# Substitutions in a minibinder against a DUF1643 domain-containing protein

The binder covered an arginine-rich surface of its target, a DUF1643 domain-containing protein. Two helical stretches and the nearby loops formed this site, which also presented glutamines, a tryptophan and a small aliphatic patch.

Target sequence: MAERGTLLVVGSNPPARTSGQRTLARVQQAATILGFEQAVLANLFALPTYRSGGIADLGRTPDGWLDARSVLVSCLDDCDGVLLAYGTQEPSGEARVHHREQVRWLDEQIEERSVPTWWVGGAPRHPSRWQRHTWRAFGGTPFPEALRKTLVSREHHALADPGELTNNGECLRRRHA

Starting binder, 63 residues: MKILAEIEIKYPEQTLKEAKEIIEKTWDYIYENELDDIDLEPFLEYNPKTGKYTLTLKFTIYP

Every structure and outcome here came from computed models of the complex, and none was measured. Each variant was built on and compared with the template, meaning the best design at that point. Residues belong to the binder unless identified as the target's.

## 1. Glu41→Leu and Leu44→Lys

Both positions lay on the second strand, where Glu41 grazed target Gln131 and Phe143, and Leu44 grazed target Trp135. The variant showed much poorer predicted binding. It could not be placed reliably on the target. Exchanging charged and nonpolar character at both sites may have mismatched the strand to this surface, though such faint contacts hardly explained so large a loss.

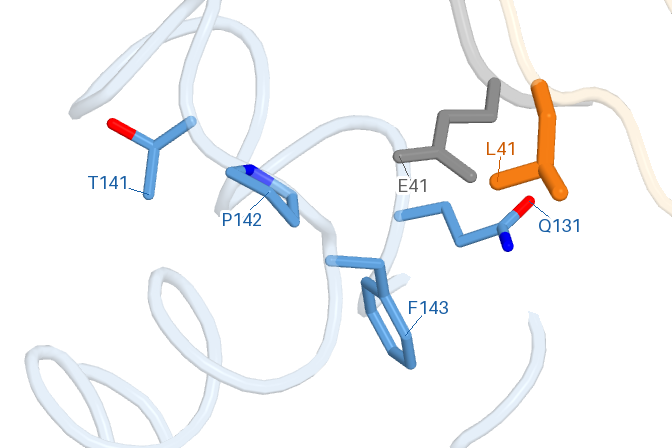
Glu41→Leu near target Gln131 and Phe143, with the old side chain in gray, the new one in orange and target residues in blue. Throughout, dashed lines are the polar contacts of just the one model drawn; the description keeps to bonds found in a majority of the models.

## 2. Gln14→Met and Pro63→Asp

Gln14, on the first strand, had no lasting contact. The terminal Pro63 rested on target Gln21 and made a backbone hydrogen bond with target Ser19. Computationally, the variant bound less favorably than the template. Asp63 kept the hydrogen bond but lost the packing, Met14 stayed uninvolved, and Met1 left target Leu24. The proline ring probably offered a packing surface that aspartate lacked.

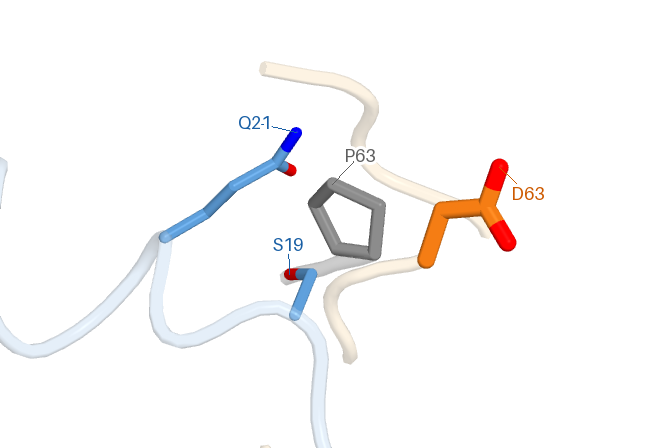
Pro63→Asp beside target Ser19 and Gln21.

## 3. Glu34→Asp, Asp36→Asn and Pro42→Ala

In the loop after the helix, Glu34 lay against target Arg51, and Asp36 made a backbone hydrogen bond with target Arg22. Pro42, on the second strand, sat on target Trp135. The predicted consequence for complex formation was a loss. No dependable binding mode emerged. Less negative charge near the arginines, or less surface against the tryptophan, could have been responsible.

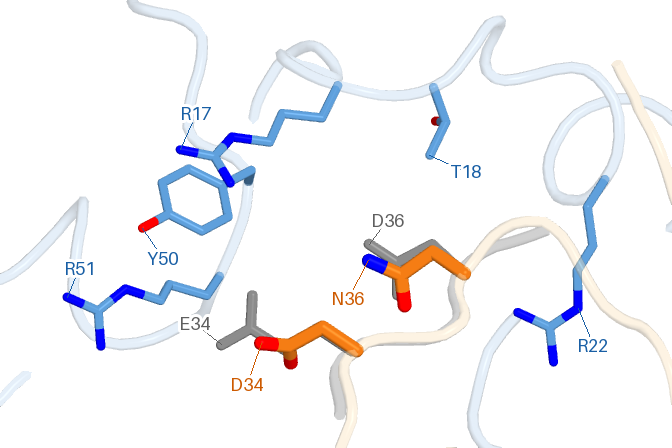
Asp36→Asn and Glu34→Asp with target Thr18, Arg22, Tyr50 and Arg51.

## 4. Asp28→Val, Pro42→Asn and Phe43→Tyr

Asp28 formed a salt bridge from the helix to target Arg132, Pro42 touched target Trp135, and Phe43 had no regular partner. When evaluated, these substitutions badly hurt modelled binding. The binder's position became uncertain. Valine cannot form a salt bridge and asparagine is more polar than proline, so two separate contacts may have weakened at once.

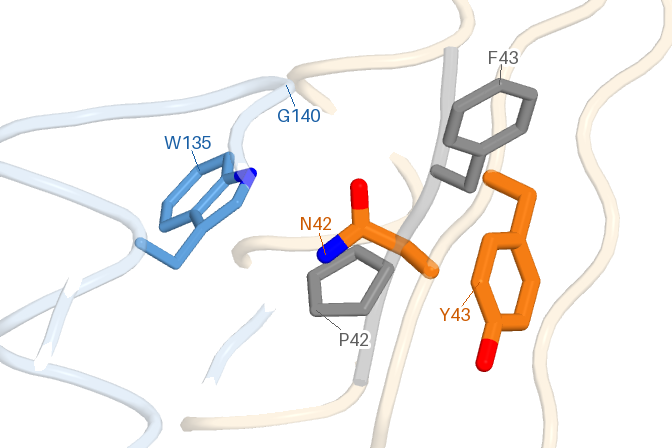
Pro42→Asn and Phe43→Tyr near target Trp135 and Gly140.

## 5. Met1→Leu and Asp28→Tyr

Met1 covered the aliphatic patch of target Leu24 and Ala25, while Asp28 paired with target Arg132. Incorporating both substitutions was predicted to reduce affinity sharply. The complex was too uncertain to assign contacts. Loss of the helix carboxylate was a plausible cause, although branched leucine might also have fitted the patch less well than flexible methionine.

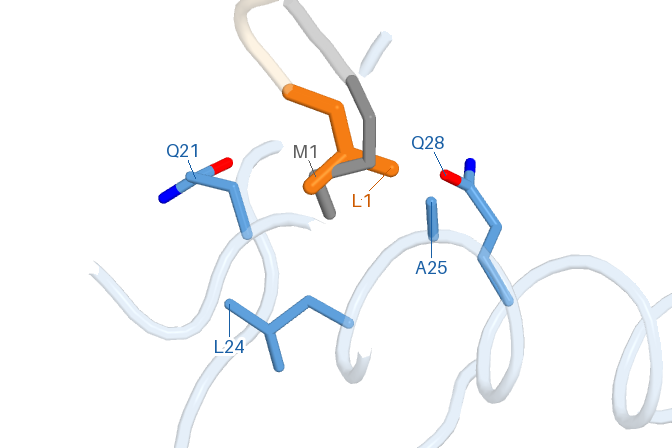
Met1→Leu among target Gln21, Leu24, Ala25 and Gln28.

## 6. Lys2→Asn and Pro42→Gln

Lys2, near the amino terminus, only brushed target Gln21, and Pro42 lay against target Trp135. This variant showed poorer computed binding. It had no well-defined placement. As in variants 3 and 4, proline's compact ring may have suited the indole better than its replacement, but the substitution was again accompanied by another.

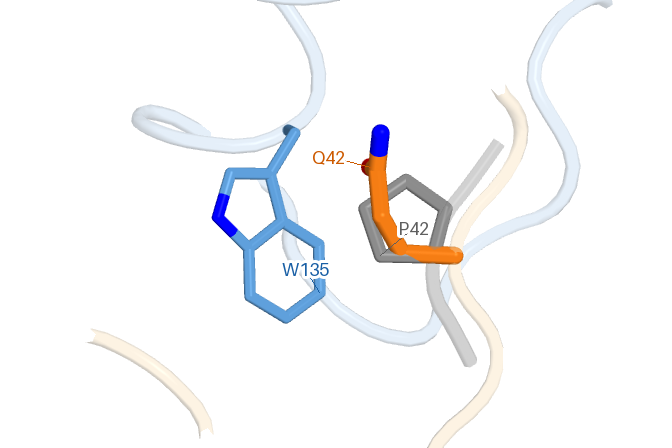
Pro42→Gln next to target Trp135.

## 7. Tyr31→Asp, Asp39→Glu and Tyr62→Phe

On the helix, Tyr31 leaned on target Arg129. On the second strand, Asp39 touched target Arg22 and Gln131 and formed salt bridges with target Arg22 and Arg26. Tyr62, in the tail, covered target Gln21, Arg22 and Ala25. Computationally, the variant bound comparably to the template, which was retained.

Asp31 added salt bridges to target Arg129 and Arg132. However, Glu39 lost the bridge to target Arg22, and Phe62 touched only that arginine. Gains along the helix may have offset losses elsewhere.

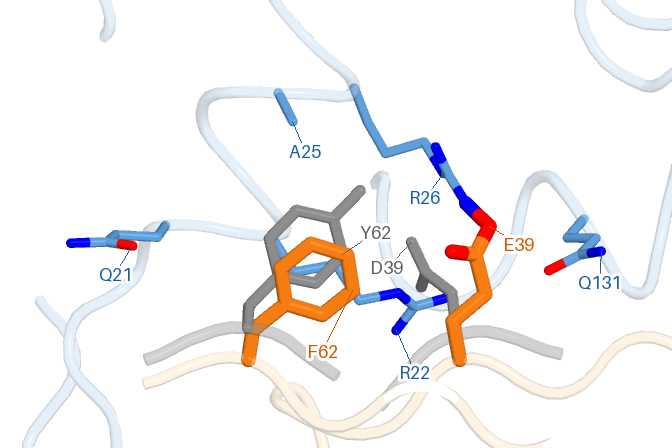
Asp39→Glu and Tyr62→Phe with target Gln21, Arg22, Ala25, Arg26 and Gln131.

## 8. Glu24→Ser and Asp36→Gly

Glu24 reached from the helix to form salt bridges with target Arg132 and Arg136. Asp36 had its backbone hydrogen bond with target Arg22. Together the substitutions severely hurt predicted binding. No reliable arrangement was found. Serine is short and uncharged, and glycine makes loops more flexible, so either could have loosened the interface.

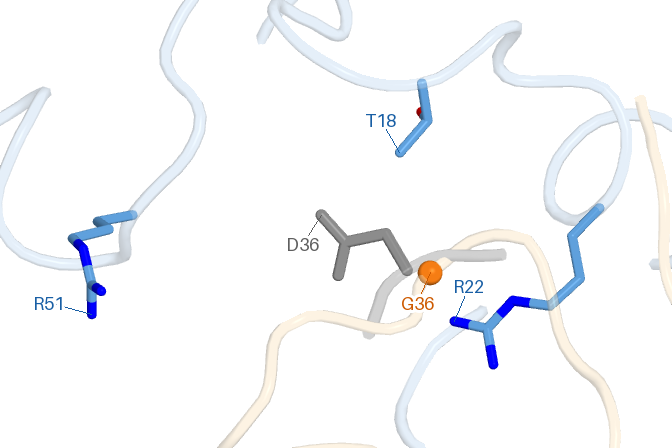
Asp36→Gly near target Thr18, Arg22 and Arg51.

## 9. Lys2→Phe and Asp28→Trp

Lys2 made marginal contact with target Gln21, and Asp28 was paired with target Arg132. Introducing the two aromatic residues reduced the expected affinity. The binder's orientation was unresolved. Tryptophan can stack against arginine, but like valine and tyrosine it seemed a poor replacement for a small acid at position 28.

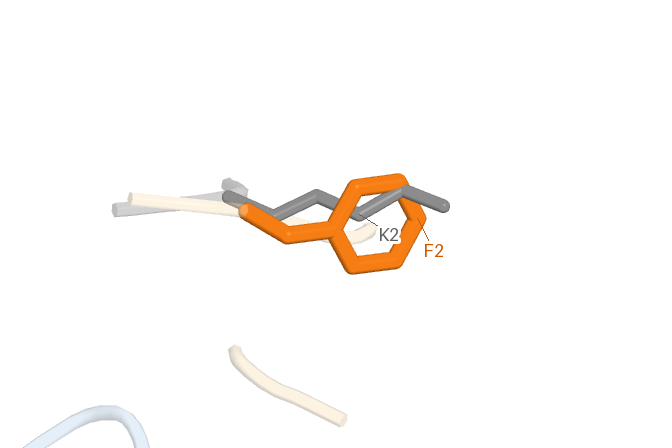
Lys2→Phe, with no target residue near enough to be shown.

## 10. Glu34→Leu, Asp39→Arg and Pro63→Thr

Glu34 touched target Arg51, Asp39 bridged target Arg22 and Arg26, and Pro63 met target Ser19 and Gln21. The variant showed weaker binding in the model. Its contacts could not be read with confidence. Removing two acids and adding an arginine opposite the target's arginines probably introduced charge repulsion.

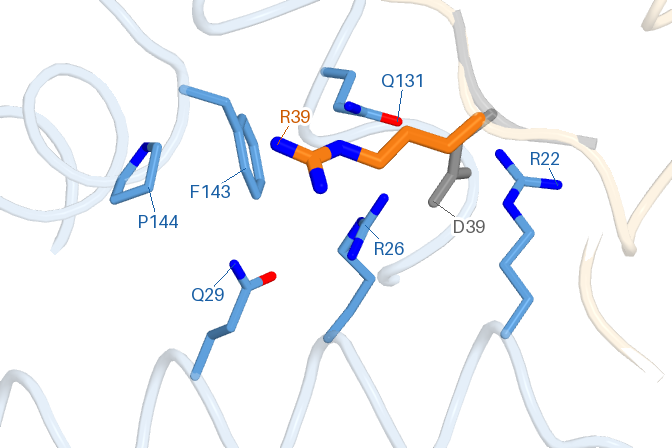
Asp39→Arg, superimposed on the template's pose, with target Arg22, Arg26 and Gln131.

## 11. Tyr31→Glu and Asp37→Asn

Tyr31 rested on target Arg129, while the loop residue Asp37 skimmed target Thr18 and Arg22. Computationally, this variant bound more favorably than the template and replaced it, carrying both substitutions forward.

Glu31 lay along target Arg129 and Arg132 and formed salt bridges with both. Asn37 settled against target Thr18. Asp36 gained a hydrogen bond to that threonine, and its backbone bond moved from target Arg22 to target Arg26. An acid at position 31 likely complemented the arginine pair, as the contacts in variant 7 had suggested, but the rearranged loop may have shared the credit.

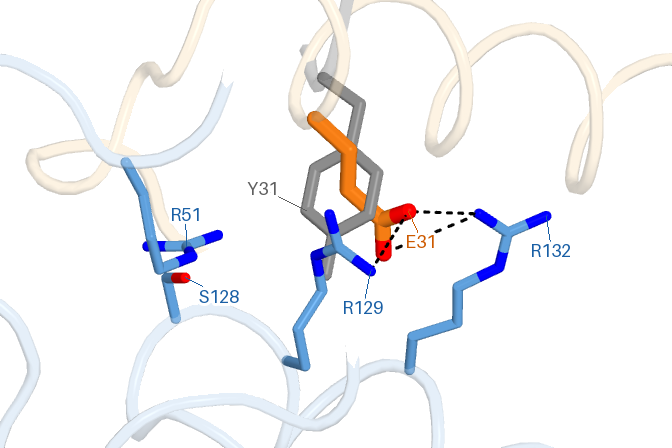
Tyr31→Glu facing target Arg51, Ser128, Arg129 and Arg132.

## 12. Ile23→Val, Asp39→Asn and Phe43→Lys

Ile23 touched target Trp135 from the helix, Asp39 bridged target Arg22 and Arg26, and Phe43 had no persistent contact. The computed effect on complex formation was a gain, and the variant became the template with all three substitutions.

Val23 stayed on the tryptophan, and Lys43 found no stable partner. Asn39 still lay against target Arg22 but traded the salt bridges for hydrogen bonds to target Arg26 and Gln131. An amide can both donate and accept hydrogen bonds, which may have suited this mixed polar site. Elsewhere, Met1 regained target Leu24, and Lys2 and Asp36 made backbone hydrogen bonds with target Gln21 and Arg22, respectively. Glu31 lost its packing but kept its salt bridges. No single substitution could be credited.

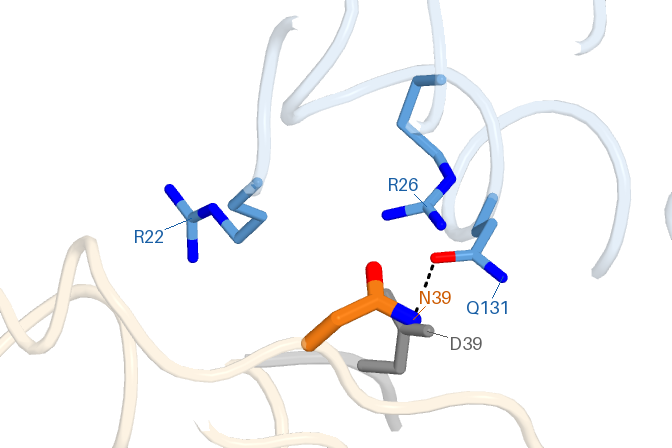
Asp39→Asn among target Arg22, Arg26 and Gln131.

## 13. Ile30→Val, Asp36→Asn and Pro42→Arg

Ile30, on the helix, scarcely reached target Arg22, which Asp36 now held through a salt bridge and a backbone hydrogen bond. Pro42 remained on target Trp135. On evaluation, the combination greatly hurt predicted binding. No trustworthy complex resulted. Neutralizing an acid while adding an arginine probably worked against this positively charged surface.

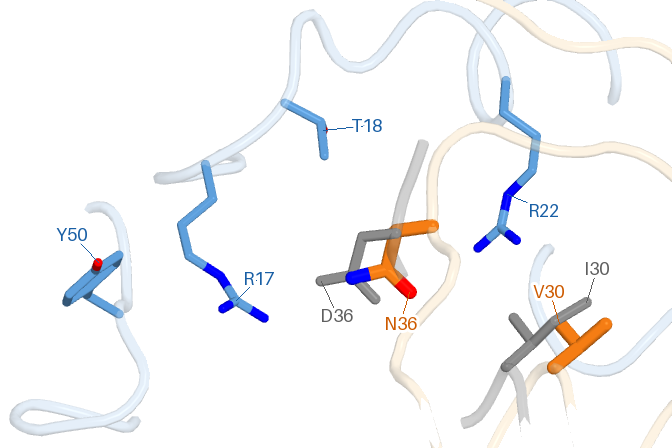
Asp36→Asn and Ile30→Val near target Arg17, Thr18, Arg22 and Tyr50.

## 14. Lys2→Asn, Glu24→Gln and Glu34→Tyr

Lys2 made a backbone hydrogen bond with target Gln21, Glu24 bridged target Arg132 and Arg136, and Glu34 grazed target Tyr50 and Arg51. Incorporating the substitutions lowered modelled affinity steeply.

Asn2 preserved the backbone bond, and Tyr34 merely brushed target Arg17. Gln24 lost both salt bridges, while Tyr62 lost a hydrogen bond to target Arg26. Because glutamine nearly matches glutamate in size, the lost bridges suggested that position 24 depended on charge.

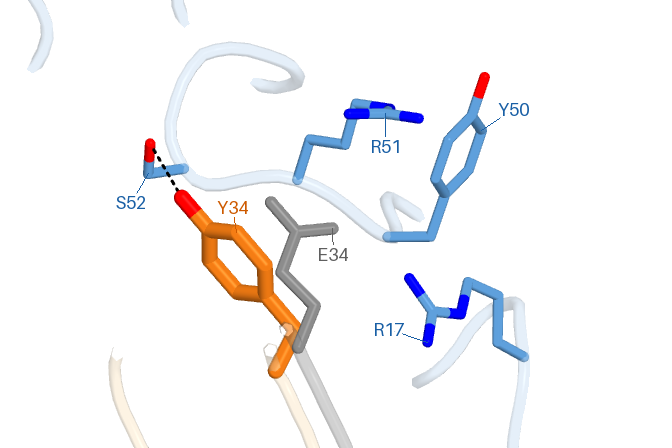
Glu34→Tyr with target Arg17, Tyr50, Arg51 and Ser52.

## 15. Glu31→Gln and Leu44→Glu

Glu31 paired with target Arg129 and Arg132, and Leu44 now rested on target Trp135 and Gly140. The variant showed poorer predicted binding. Gln31 touched target Arg129 and hydrogen-bonded to target Arg132, without salt bridges. Glu44 stayed against the tryptophan and hydrogen-bonded to it, but left the glycine. The new hydrogen bonds apparently did not repay the lost charge pairing and nonpolar contact.

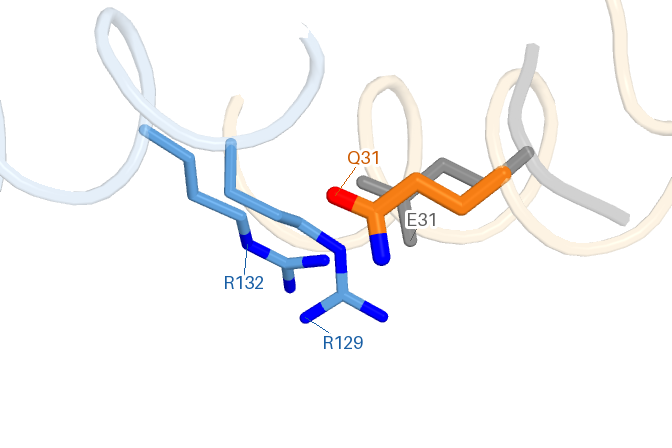
Glu31→Gln opposite target Arg129 and Arg132.

## 16. Asp28→Glu, Glu31→Ala and Tyr62→Glu

Asp28 and Glu31 shared target Arg132, with Glu31 also bridging to target Arg129. Tyr62 covered target Gln21, Arg22 and Ala25 and hydrogen-bonded to target Arg26. Computationally, the variant bound far less favorably than the template. Its placement was unreliable. Losing both a helix carboxylate and the tail's aromatic ring likely weakened two parts of the interface, and the longer acid at position 28 may have contributed.

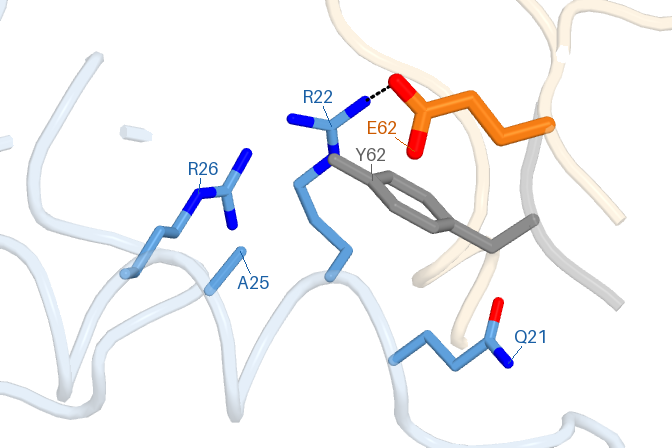
Tyr62→Glu beside target Gln21, Arg22, Ala25 and Arg26.

## 17. Glu24→Asp, Glu31→Tyr and Asn39→Asp

Between them, Glu24 and Glu31 bridged target Arg129, Arg132 and Arg136, while Asn39 hydrogen-bonded to target Arg26 and Gln131. Two of the substitutions restored starting residues. The predicted result for complex formation was a large loss.

Asp24 kept only the bridge to target Arg136, presumably because of its shorter reach. Tyr31 touched target Arg129 and hydrogen-bonded to target Gln89, and Asp39 formed a salt bridge with target Arg26. Target Arg132 was thus deprived of Glu24 and Glu31 together, a likely source of the loss.

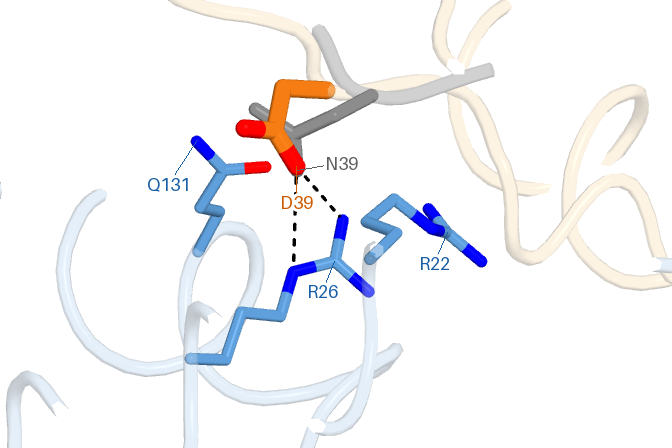
Asn39→Asp with target Arg22, Arg26 and Gln131.

## 18. Glu24→Thr, Glu31→Gln and Leu44→Phe

The two glutamates engaged target Arg129, Arg132 and Arg136, and Leu44 contacted target Trp135 and Gly140. These substitutions strongly impaired computed binding.

Thr24 hydrogen-bonded to target Trp135, Phe44 lay against the same ring, and Gln31 touched target Arg129 and Arg132. Trp27 slipped off target Arg132, and Pro42 off the tryptophan. Neutral contacts again seemed unable to replace the glutamates' salt bridges, and the bulkier phenylalanine may have displaced the proline.

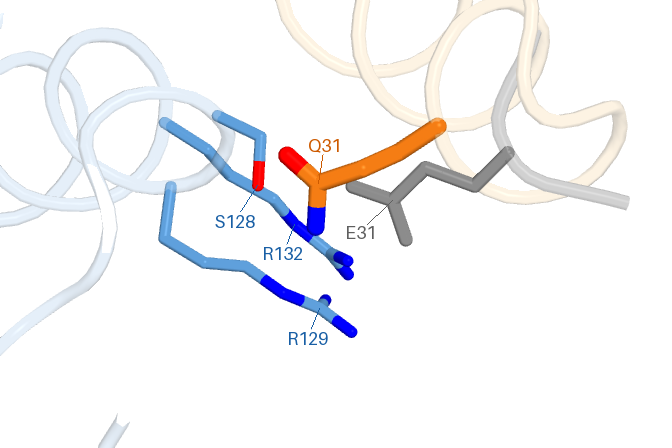
Glu31→Gln near target Ser128, Arg129 and Arg132.

## 19. Lys20→Arg and Tyr62→Phe

Lys20, on the helix, lightly touched target Trp135. Tyr62 lay across target Gln21, Arg22 and Ala25 and hydrogen-bonded to target Arg26. Incorporating the pair was predicted to reduce affinity greatly.

Arg20 made no lasting contact, and Phe62 kept the packing without the hydrogen bond. The tyrosine hydroxyl may therefore have mattered, although Arg20 could not be excluded as a cause. This fitted variant 7, where phenylalanine was tolerated in a template that had no such bond to lose.

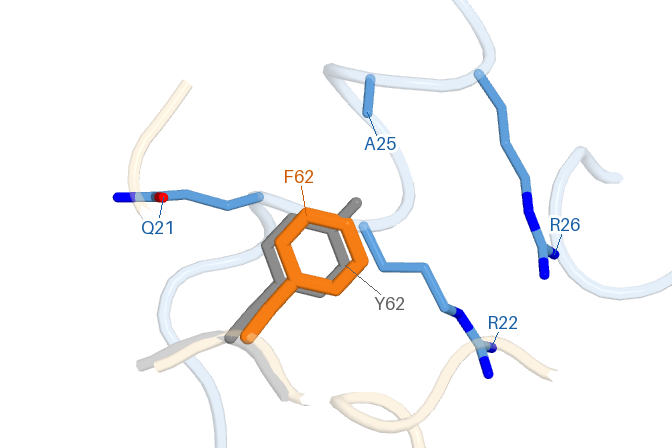
Tyr62→Phe with target Gln21, Arg22, Ala25 and Arg26.

## The resulting design

Variant 12 was the best design overall, with a confidently modelled interface and far better predicted binding than the start. It carried Tyr31→Glu and Asp37→Asn from variant 11, together with Ile23→Val, Asp39→Asn and Phe43→Lys.

Final sequence: MKILAEIEIKYPEQTLKEAKEIVEKTWDYIEENELDNINLEPKLEYNPKTGKYTLTLKFTIYP

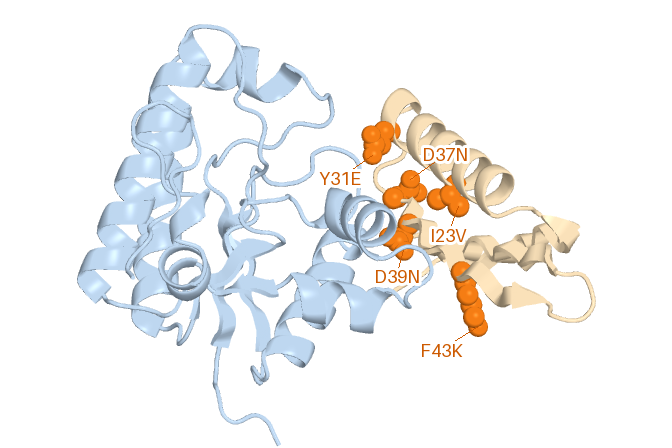
The whole final complex, with the target in pale blue, the binder in pale orange and side chains that differ from the start as orange spheres.

## What the target wants from a binder

The predictions favored an acidic helix face, with Glu24, Asp28 and Glu31 set against target Arg129, Arg132 and Arg136. Beside it, they favored nonpolar side chains around target Trp135, supplied by Val23, Trp27, Pro42 and Leu44. The role of Trp27 was inferred from its contacts alone.

Around target Thr18, Arg22, Arg26 and Gln131, the preferred design combined an acid at position 36 with small amides at 37 and 39, so more negative charge was not always better. The chain ends covered the stretch from target Ser19 to Arg26, using a flexible nonpolar Met1, the ring and hydroxyl of Tyr62, and the ring and backbone of Pro63.

The predictions disfavored variants that neutralized the helix acids or Asp36, shortened Glu24, replaced Pro42 or Pro63, put a charge at position 44, or placed arginine at 39. They also disfavored those that removed Tyr62 once it was hydrogen-bonded. Since every variant combined substitutions, these preferences were inferences, best supported where several variants agreed.